Reshaping a minibinder against an SCP2 domain-containing protein

The target was an SCP2 domain-containing protein from Actinomycetota, or possibly one domain of it. Its binding site combined a largely hydrophobic helical surface with a neighbouring strand and loops.

Target sequence: MRPAEQIDHDPRETPHMVKWLTQEWLDEFKRLAQSQPERPGASARMQYVVTGGPDGEVRYYWDLENGKLLDTRLGDLPDSEVVLTQSYEDALKIQKGDLDPNAAFMQGRVKVTGNMAKLMSLLPITNSPEYKQLQTEVLAITEF

Starting minibinder, 63 residues: QYFTPEALADSLIEAADEMNSEEIVDAARDFFNYFAKFISPEKYKKLKKLFDKKLEEFEKKKQ

Co-folded model of the target and the binder:
């Protein structure tokens, strides 16, 4: 993870790019997400599992409280309320904006277990223009 | 074991009372309206009634 994570040369030529699905990438996602609005009730402890990628299975989590991302980290979240599992290729398409995540879910391209009301509580976030802007900002700093 | 649109609908019918925000209920209704073709008409009708009822309750509280 660490040896390949950083563009460590001439900063005048390129913005700092961060390798997708690393802890550094998650830290940047969290930093960029600090501007997201508070959304009462949009709270869930989410576990993500990405399978079949070049480095094998990647597990990470989001800890969301009222629309705010409190933490995101590689590994497992104790007491996760929802587990989302998807292939690396589908996750890549979603991250690049080539596949709508709601459509992917309804097409059976995402495995979901856990508390479905909690999963639905995040829809105001994922449908919001603020979240779409966040995804644009994240994409601009992501190296695949 | 694997979640499907039908299983989501079943789970939400059981847990609709856990959706305590008008914004969340409205977003869930729009989600299932858009994806109605992925669930049985019977389940879609049950969900619609649940969402409409909860949204009416929120409207009554806005006096």
């Amino acid at each position: 993870m660490r040896p390949a994570e950083q563009i460590d040369h001439d900063p005048r030529e390129t913005p700092h790019m961060v390798k997708w699905l690393t802890q550094e990438w998650l830290d940047e996602f969290k930093r960029l997400a600090q501007s997201q609005p508070e959304r009462p009730g949009a709270s869930a402890r989410m576990q993500y599992v990405v399978t079949g990628g070049p480095d094998g299975e990647v597990r990470y989590y989001w800890d969301l409280e009222n629309g705010k991302l409190l933490d995101t980290r590689l590994g497992d979240l104790p007491d996760s309320e929802v587990v989302l599992t998807q292939s690396y290729e589908d996750a890549l398409k979603i991250q690049k904006g080539d596949l709508d995540p709601n459509a992917a879910f309804m097409q059976g391209r995402v495995k979901v277990t856990g508390n479905m009301a909690k999963l639905m509580s995040l829809l105001p976030i994922t449908n919001s223009p603020e979240y779409k802007q966040l995804q644009t900002e994240v994409l601009a700093i992501t190296e695949f | 074991q694997y979640f499907t649109p039908e299983a989501l609908a079943d789970s939400l019918i059981e847990a609709a009372d856990e959706m305590n925000s008008e914004e969340i209920v409205d977003a869930a209704r729009d989600f299932f309206n858009y994806f109605a073709k992925f669930i049985s008409p019977e389940k879609y009708k049950k969900l619609k009634k649940l969402f409409d009822k909860k949204l009416e309750e929120f409207e009554k509280k806005k006096q």

The binder's first two helices lay against target residues including Phe105, Met106, Met116 and Met120, while its N-terminal loop reached the target strand at Lys111 and Val112. All structures and binding effects here, however plausible, were computed and not measured. Every swap was made in the binder, on the running best.

1. Y2G/F35I/F38A replaced aromatic residues that touched the target: Tyr2 at Lys111, Phe35 at Asn102, Ala103 and Met106, and Phe38 at Met106. With these swaps, predicted binding came out far weaker than for the starting design. No reliable bound arrangement emerged. Losing so much aromatic surface may have been responsible, but no single swap could be blamed.

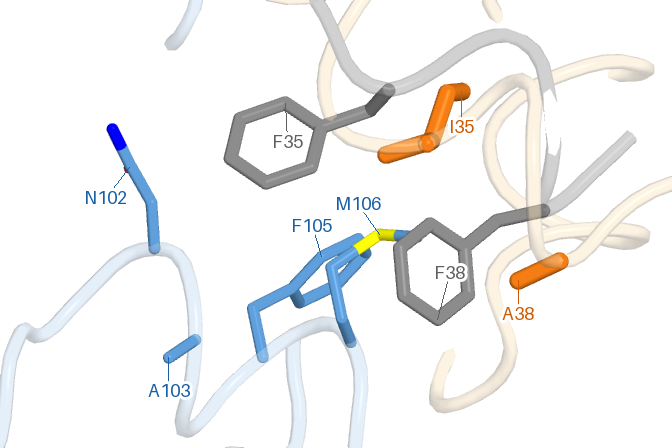
F35I and F38A, with old side chains in gray, new ones in orange, and target Asn102, Ala103, Phe105 and Met106 in blue. Throughout, dashed lines are the polar contacts of just the one model drawn; the text goes by what most predictions agree on, which may be fewer bonds.

2. M19L/F35I changed Met19, which lay against target Ala117, and Phe35, which met target Asn102, Ala103 and Met106. Modelled binding after these swaps was better than that of the starting design, and both were kept. Leu19 still touched Ala117, while Ile35 retained only Met106. The contacts did not explain the gain, though isoleucine was evidently tolerable at position 35.

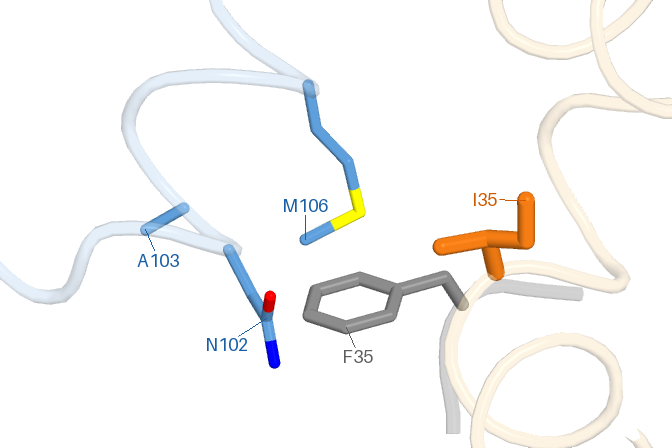
F35I beside target Asn102, Ala103 and Met106.

3. L19W put tryptophan in place of the loop leucine resting on target Ala117. The takeaway was that predicted binding deteriorated sharply, so Leu19 stayed. The binder could not be placed with confidence. A spot that accepted methionine and leucine may have lacked room for a rigid double ring.

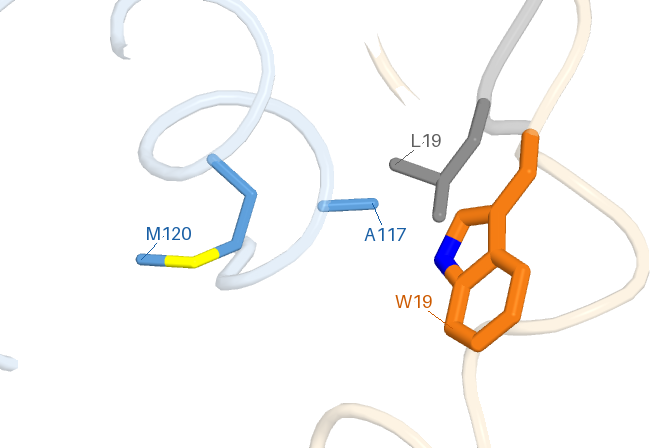
L19W near target Ala117 and Met120.

4. T4L altered a loop threonine that only grazed target Phe105. In this variant, the computed bond with the target was weaker than in the running best. Leucine also just brushed Phe105, and binder Leu12 gained contact with target Met116, leaving no clear cause for the decline.

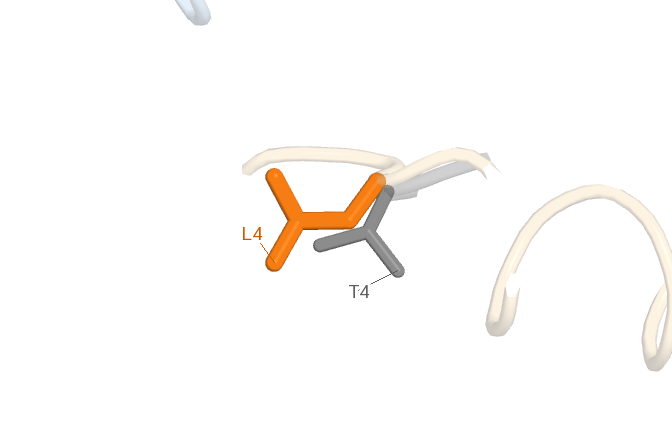
T4L, with no target residue close enough to be drawn.

5. F3Y added a hydroxyl to Phe3, which touched target Val112, Thr113 and Met116 and shared a backbone hydrogen bond with Val112. With F3Y, predicted binding came out stronger, making this the running best. Tyr3 preserved those contacts and added a hydrogen bond to the backbone of target Gly114, the likely benefit in this setting. Binder Pro5 also reached target Phe105, and binder Tyr34 reached target Asn102.

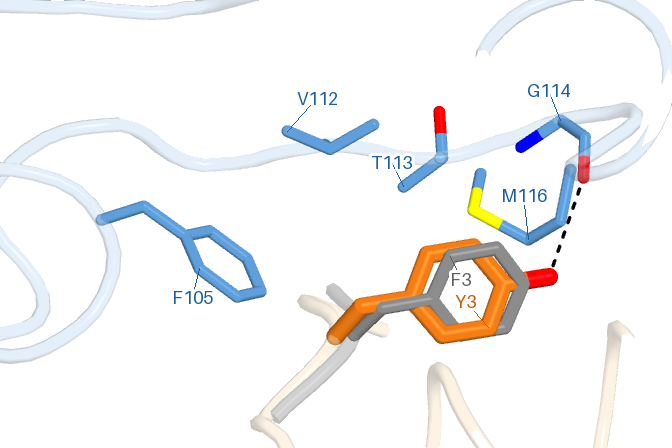
F3Y among target Val112, Thr113, Gly114 and Met116.

6. Y34F removed the hydroxyl from a second-helix tyrosine lying against target Asn102 and Met106. Computed binding afterwards was worse than that of the running best. Phe34 held only Met106, and distant binder Tyr3 lost its hydrogen bonds to target Val112 and Gly114. The swap may have subtly changed how the whole binder sat.

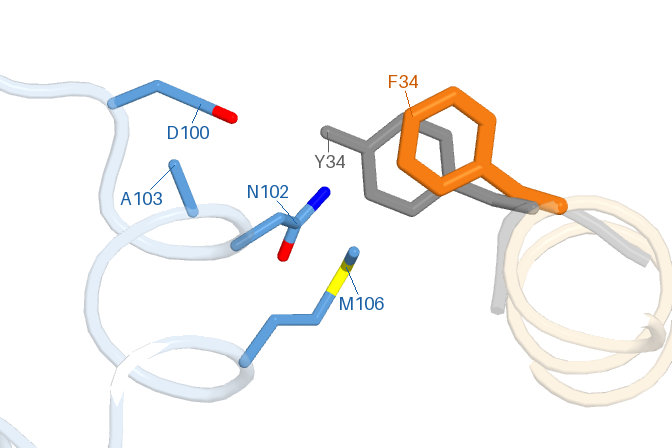
Y34F near target Asp100, Asn102, Ala103 and Met106.

7. F31Y added a hydroxyl to Phe31, nestled against target Asn102, Met120 and Leu123. The predicted takeaway was that binding deteriorated, and the swap was dropped. Tyr31 exchanged those partners for target Phe105. Burying a hydroxyl is costly without a hydrogen bond partner, which may have displaced the ring.

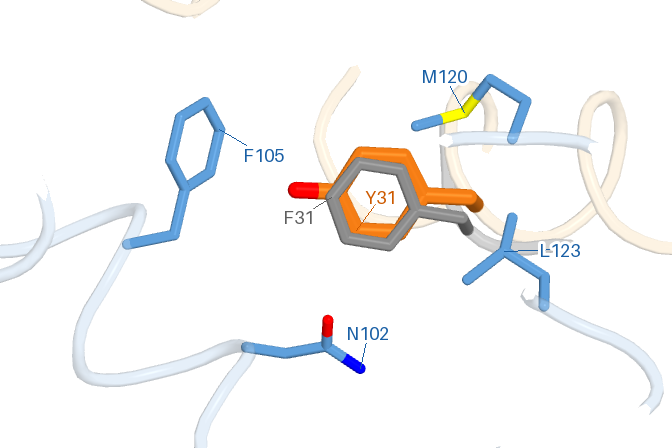
F31Y with target Asn102, Phe105, Met120 and Leu123.

8. N20P changed a loop asparagine that had no lasting contact with the target. In this variant, the modelled bond was about as strong as in the running best, so Asn20 remained. Proline touched target Gly41, apparently too small an addition to matter.

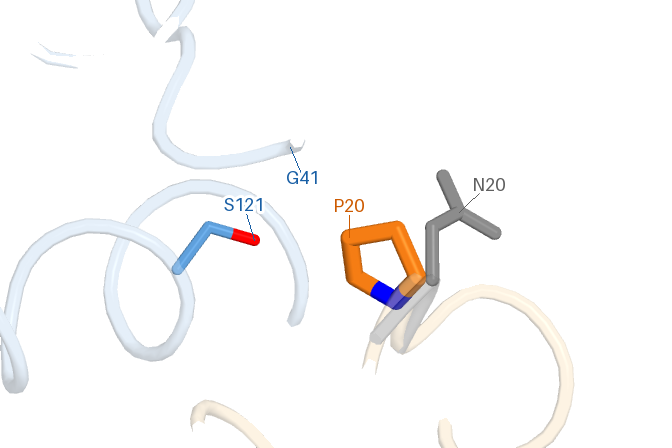
N20P beside target Gly41 and Ser121.

9. E23D/Y34M shortened Glu23, which formed a salt bridge with target Arg39 and touched Pro124, and replaced Tyr34 at target Asn102 and Met106. With this pair, predicted binding came out weaker than for the running best. Asp23 kept Pro124 but lost the salt bridge, and Met34 touched only Asn102. Aspartate was plausibly too short to reach the arginine, although either swap could have contributed.

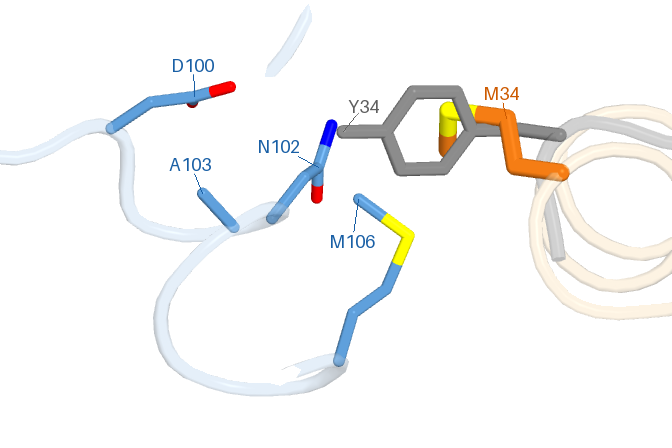
Y34M near target Asp100, Asn102, Ala103 and Met106.

10. L12F enlarged a first-helix leucine that sat against target Met116 and Met120. Binding after L12F was predicted to be worse than that of the running best. Phenylalanine kept the same partners, but binder Ala28 lost target Met120 and binder Pro5 lost target Phe105. The ring may have propped the surfaces apart.

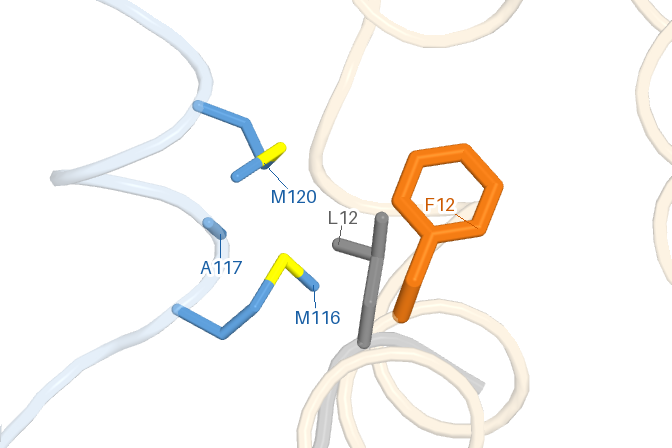
L12F facing target Met116, Ala117 and Met120.

11. Y2P/Y3M replaced Tyr2, at target Lys111, and Tyr3, which touched target Val112, Thr113 and Met116 and hydrogen-bonded to Val112 and Gly114. The takeaway was that computed binding improved, and both swaps were carried forward. Pro2 met target Gly108, while Met3 touched target Phe105, Val112 and Met116 and paired its backbone with Val110. The loop seemed to have found another seat along the strand, though this variant did not separate the swaps' effects.

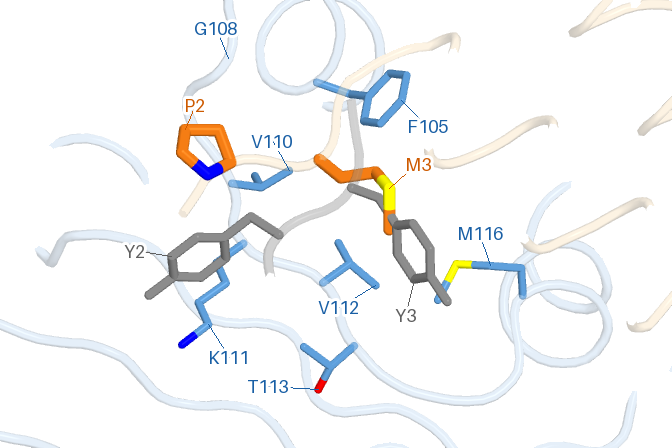
Y2P/Y3M with target Phe105, Gly108, Val110, Val112 and Met116.

12. Q1W/P5L changed Gln1, which skimmed target Lys111, and Pro5, which rested on target Met106. In this variant, the predicted bond was far weaker than in the running best. Trp1 found no steady partner, Leu5 merely grazed target Phe105, and binder Met3 lost its hold on target Phe105 and Val110. Proline's rigidity may have helped position the loop, but its role was not isolated.

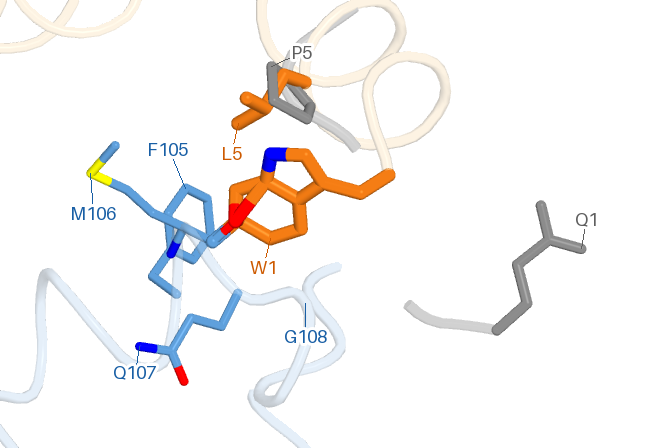
Q1W/P5L near target Phe105 through Gly108, with the old binder laid onto the new pose.

13. T4I/I24Y replaced Thr4, lightly touching target Phe105, and Ile24, tucked among target Gly41, Ala42, Met120, Ser121 and Pro124. With these swaps, modelled binding came out weaker than for the running best. Ile4 made no steady contact, while Tyr24 left Gly41 and Ala42 and hydrogen-bonded to the Met120 backbone. The binder shifted and lost contacts along the target strand, perhaps to accommodate the larger ring.

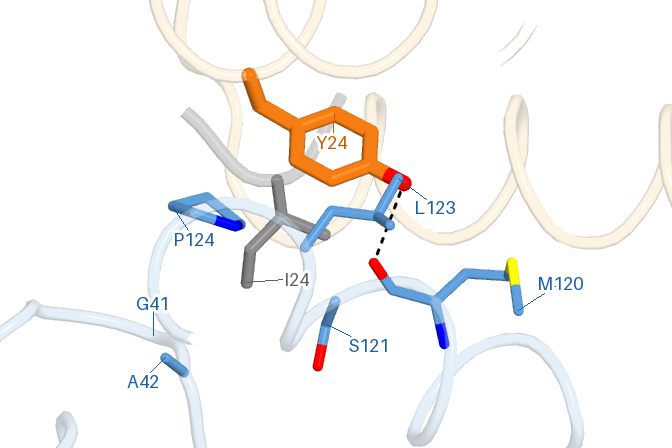
I24Y among target Gly41, Ala42, Met120, Ser121 and Pro124.

14. L12F/A15Q/I24P changed Leu12, then at target Ala117 and Met120, Ala15, barely reaching target Asn115 and Ala117, and Ile24 in the same niche as before. Predicted binding afterwards was far worse than that of the running best. Phe12 kept its partners and Gln15 hydrogen-bonded to the target Met116 backbone, but Pro24 lacked isoleucine's contacts with target Ala42 and Met120. Proline may have disturbed the second helix, and L12F had already been unfavourable alone.

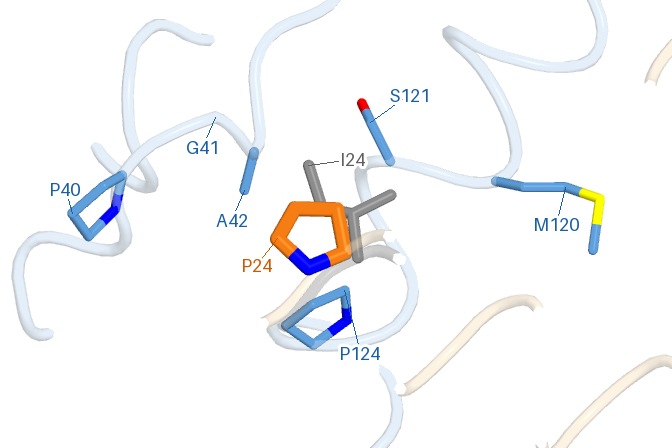
I24P among target Gly41, Ala42, Met120, Ser121 and Pro124.

15. M3E/L8M replaced Met3, which engaged target Phe105, Val110, Val112 and Met116, and Leu8, which touched target Phe105, Met116 and Met120. The takeaway was that predicted binding held roughly steady, so the pair was not adopted. Glu3 touched target Thr113 and hydrogen-bonded to the Gly114 backbone, while Met8 retained Met116. The swaps could have been individually neutral or could have cancelled out.

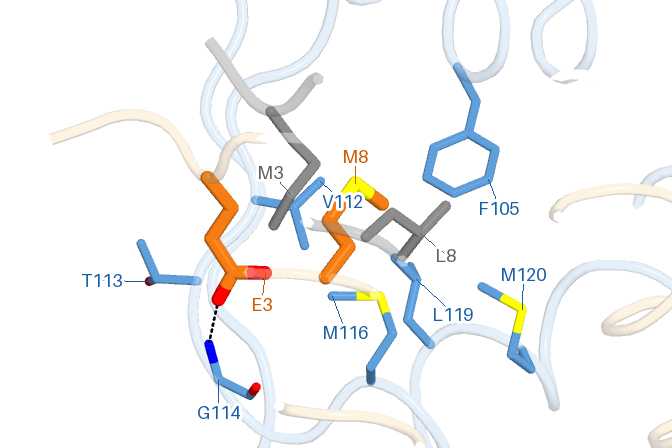
M3E/L8M with target Phe105, Thr113, Gly114, Met116 and Met120.

16. P41E changed a third-helix proline with no stable target contact. In this variant, the computed bond was about as strong as in the running best, which stayed unchanged. Glutamate found no partner either, probably because this position lay outside the interface.

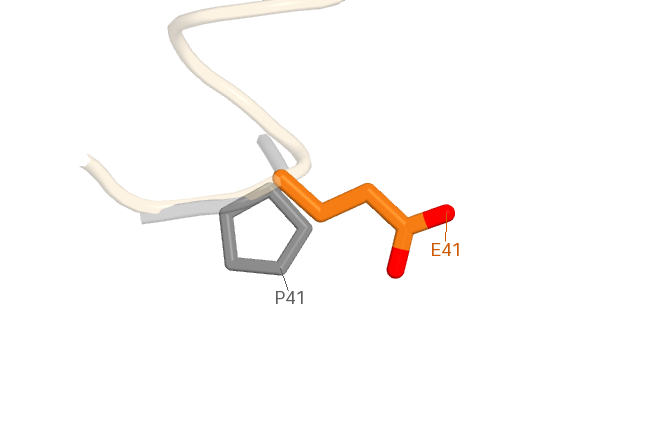
P41E, with no target residue near enough to show.

17. M3Y restored tyrosine where Met3 touched target Phe105, Val112 and Met116 and paired with the Val110 backbone. With M3Y, predicted binding came out weaker than for the running best. Tyr3 recovered its hydrogen bonds to target Val112 and Gly114, but binder Pro2 left target Gly108, and binder Leu8 and Leu19 lost target Met120. Tyrosine's value apparently depended on its surroundings, which now included a rigid proline.

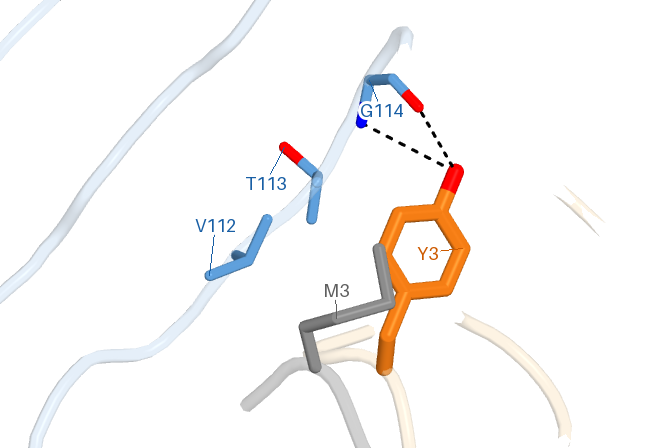
M3Y beside target Val112, Thr113 and Gly114, with the old binder laid onto the new pose.

18. L8M, now alone, replaced the leucine contacting target Phe105, Met116 and Met120. Modelled binding after L8M was better than that of the running best, and the swap was kept. Met8 lay against target Val112 and Met116, and binder Met3 moved its backbone hydrogen bond from target Val110 to Val112. The flexible, unbranched side chain may have let the loop settle. In hindsight, M3E had probably offset this gain in variant 15.

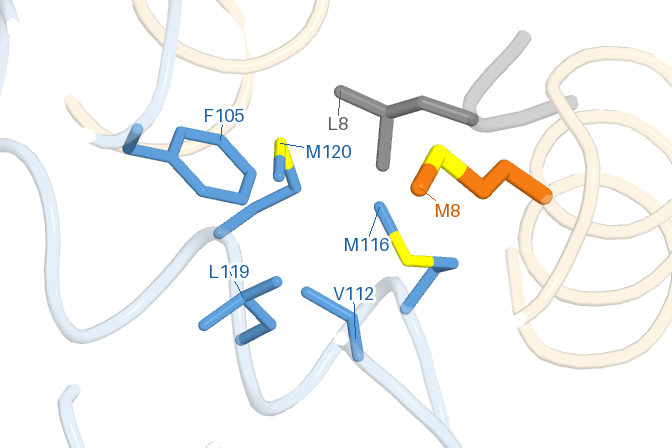
L8M among target Phe105, Val112, Met116, Leu119 and Met120.

19. P2G/M3Y/Y34M changed Pro2 at target Lys111, Met3 along target Val112 through Gly114 and Met116, and Tyr34 at target Met106. The takeaway was that predicted binding improved, and all three swaps were kept. Gly2 only brushed the strand, Tyr3 kept the Val112 backbone pairing and added a hydrogen bond to Gly114, and Met34 touched target Phe105 as well as Met106. Glycine may have freed the loop to seat tyrosine, but no swap could be credited alone.

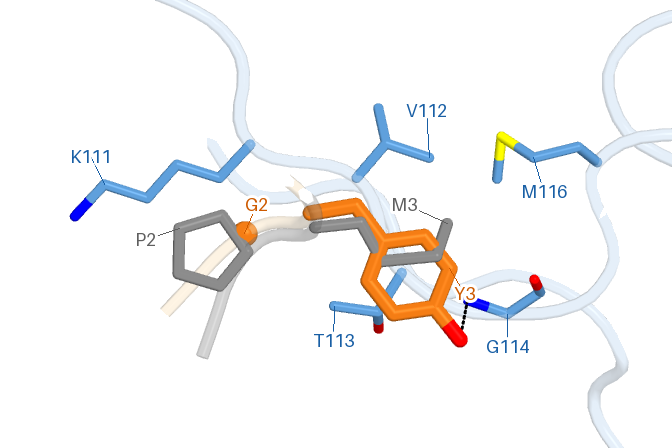
P2G and M3Y along target Lys111 through Gly114 and Met116.

Variant 19 was the overall best, carrying Y2G/F3Y/L8M/M19L/Y34M/F35I relative to the start. It was predicted to bind far better than the starting design, with a confidently modelled interface.

Final sequence: QGYTPEAMADSLIEAADELNSEEIVDAARDFFNMIAKFISPEKYKKLKKLFDKKLEEFEKKKQ

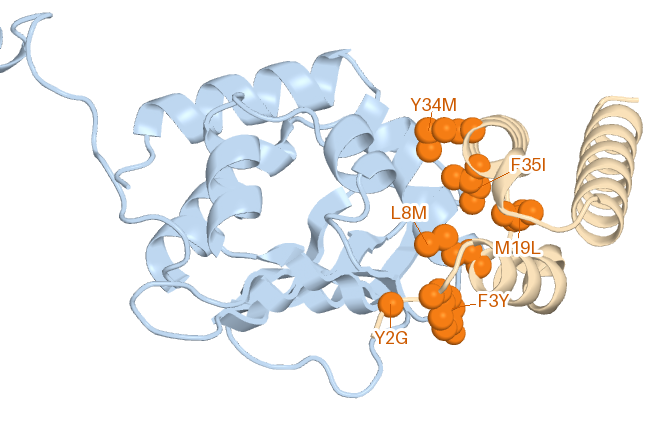
The final complex, with the target in pale blue, the binder in pale orange and side chains that differ from the start as orange spheres.

Overall, the predictions favoured a binder that covered the target's Phe105, Met106, Met116, Ala117 and Met120 with mostly aliphatic side chains: methionine at binder positions 8 and 34, leucine at 12 and 19, and isoleucine at 24 and 35. The choices at 19, 34 and 35 were adopted only in combinations. Binder Phe31 supplied a nonpolar ring against target Met120 and Leu123.

Around that core, the favoured design paired the backbone of binder position 3 with target Val112 and kept binder Glu23 within reach of target Arg39. Position 3 was best chosen together with its neighbours, since methionine did better beside Pro2, while tyrosine, hydrogen-bonded to target Gly114, served beside Tyr2 or Gly2. The predictions discouraged bulky rings at binder positions 12 and 19, a hydroxyl on ring 31, leucine at 4 and phenylalanine at 34. Less certainly, because other swaps came with them, they also argued against shortening Glu23, replacing Pro5, or putting tyrosine or proline at 24.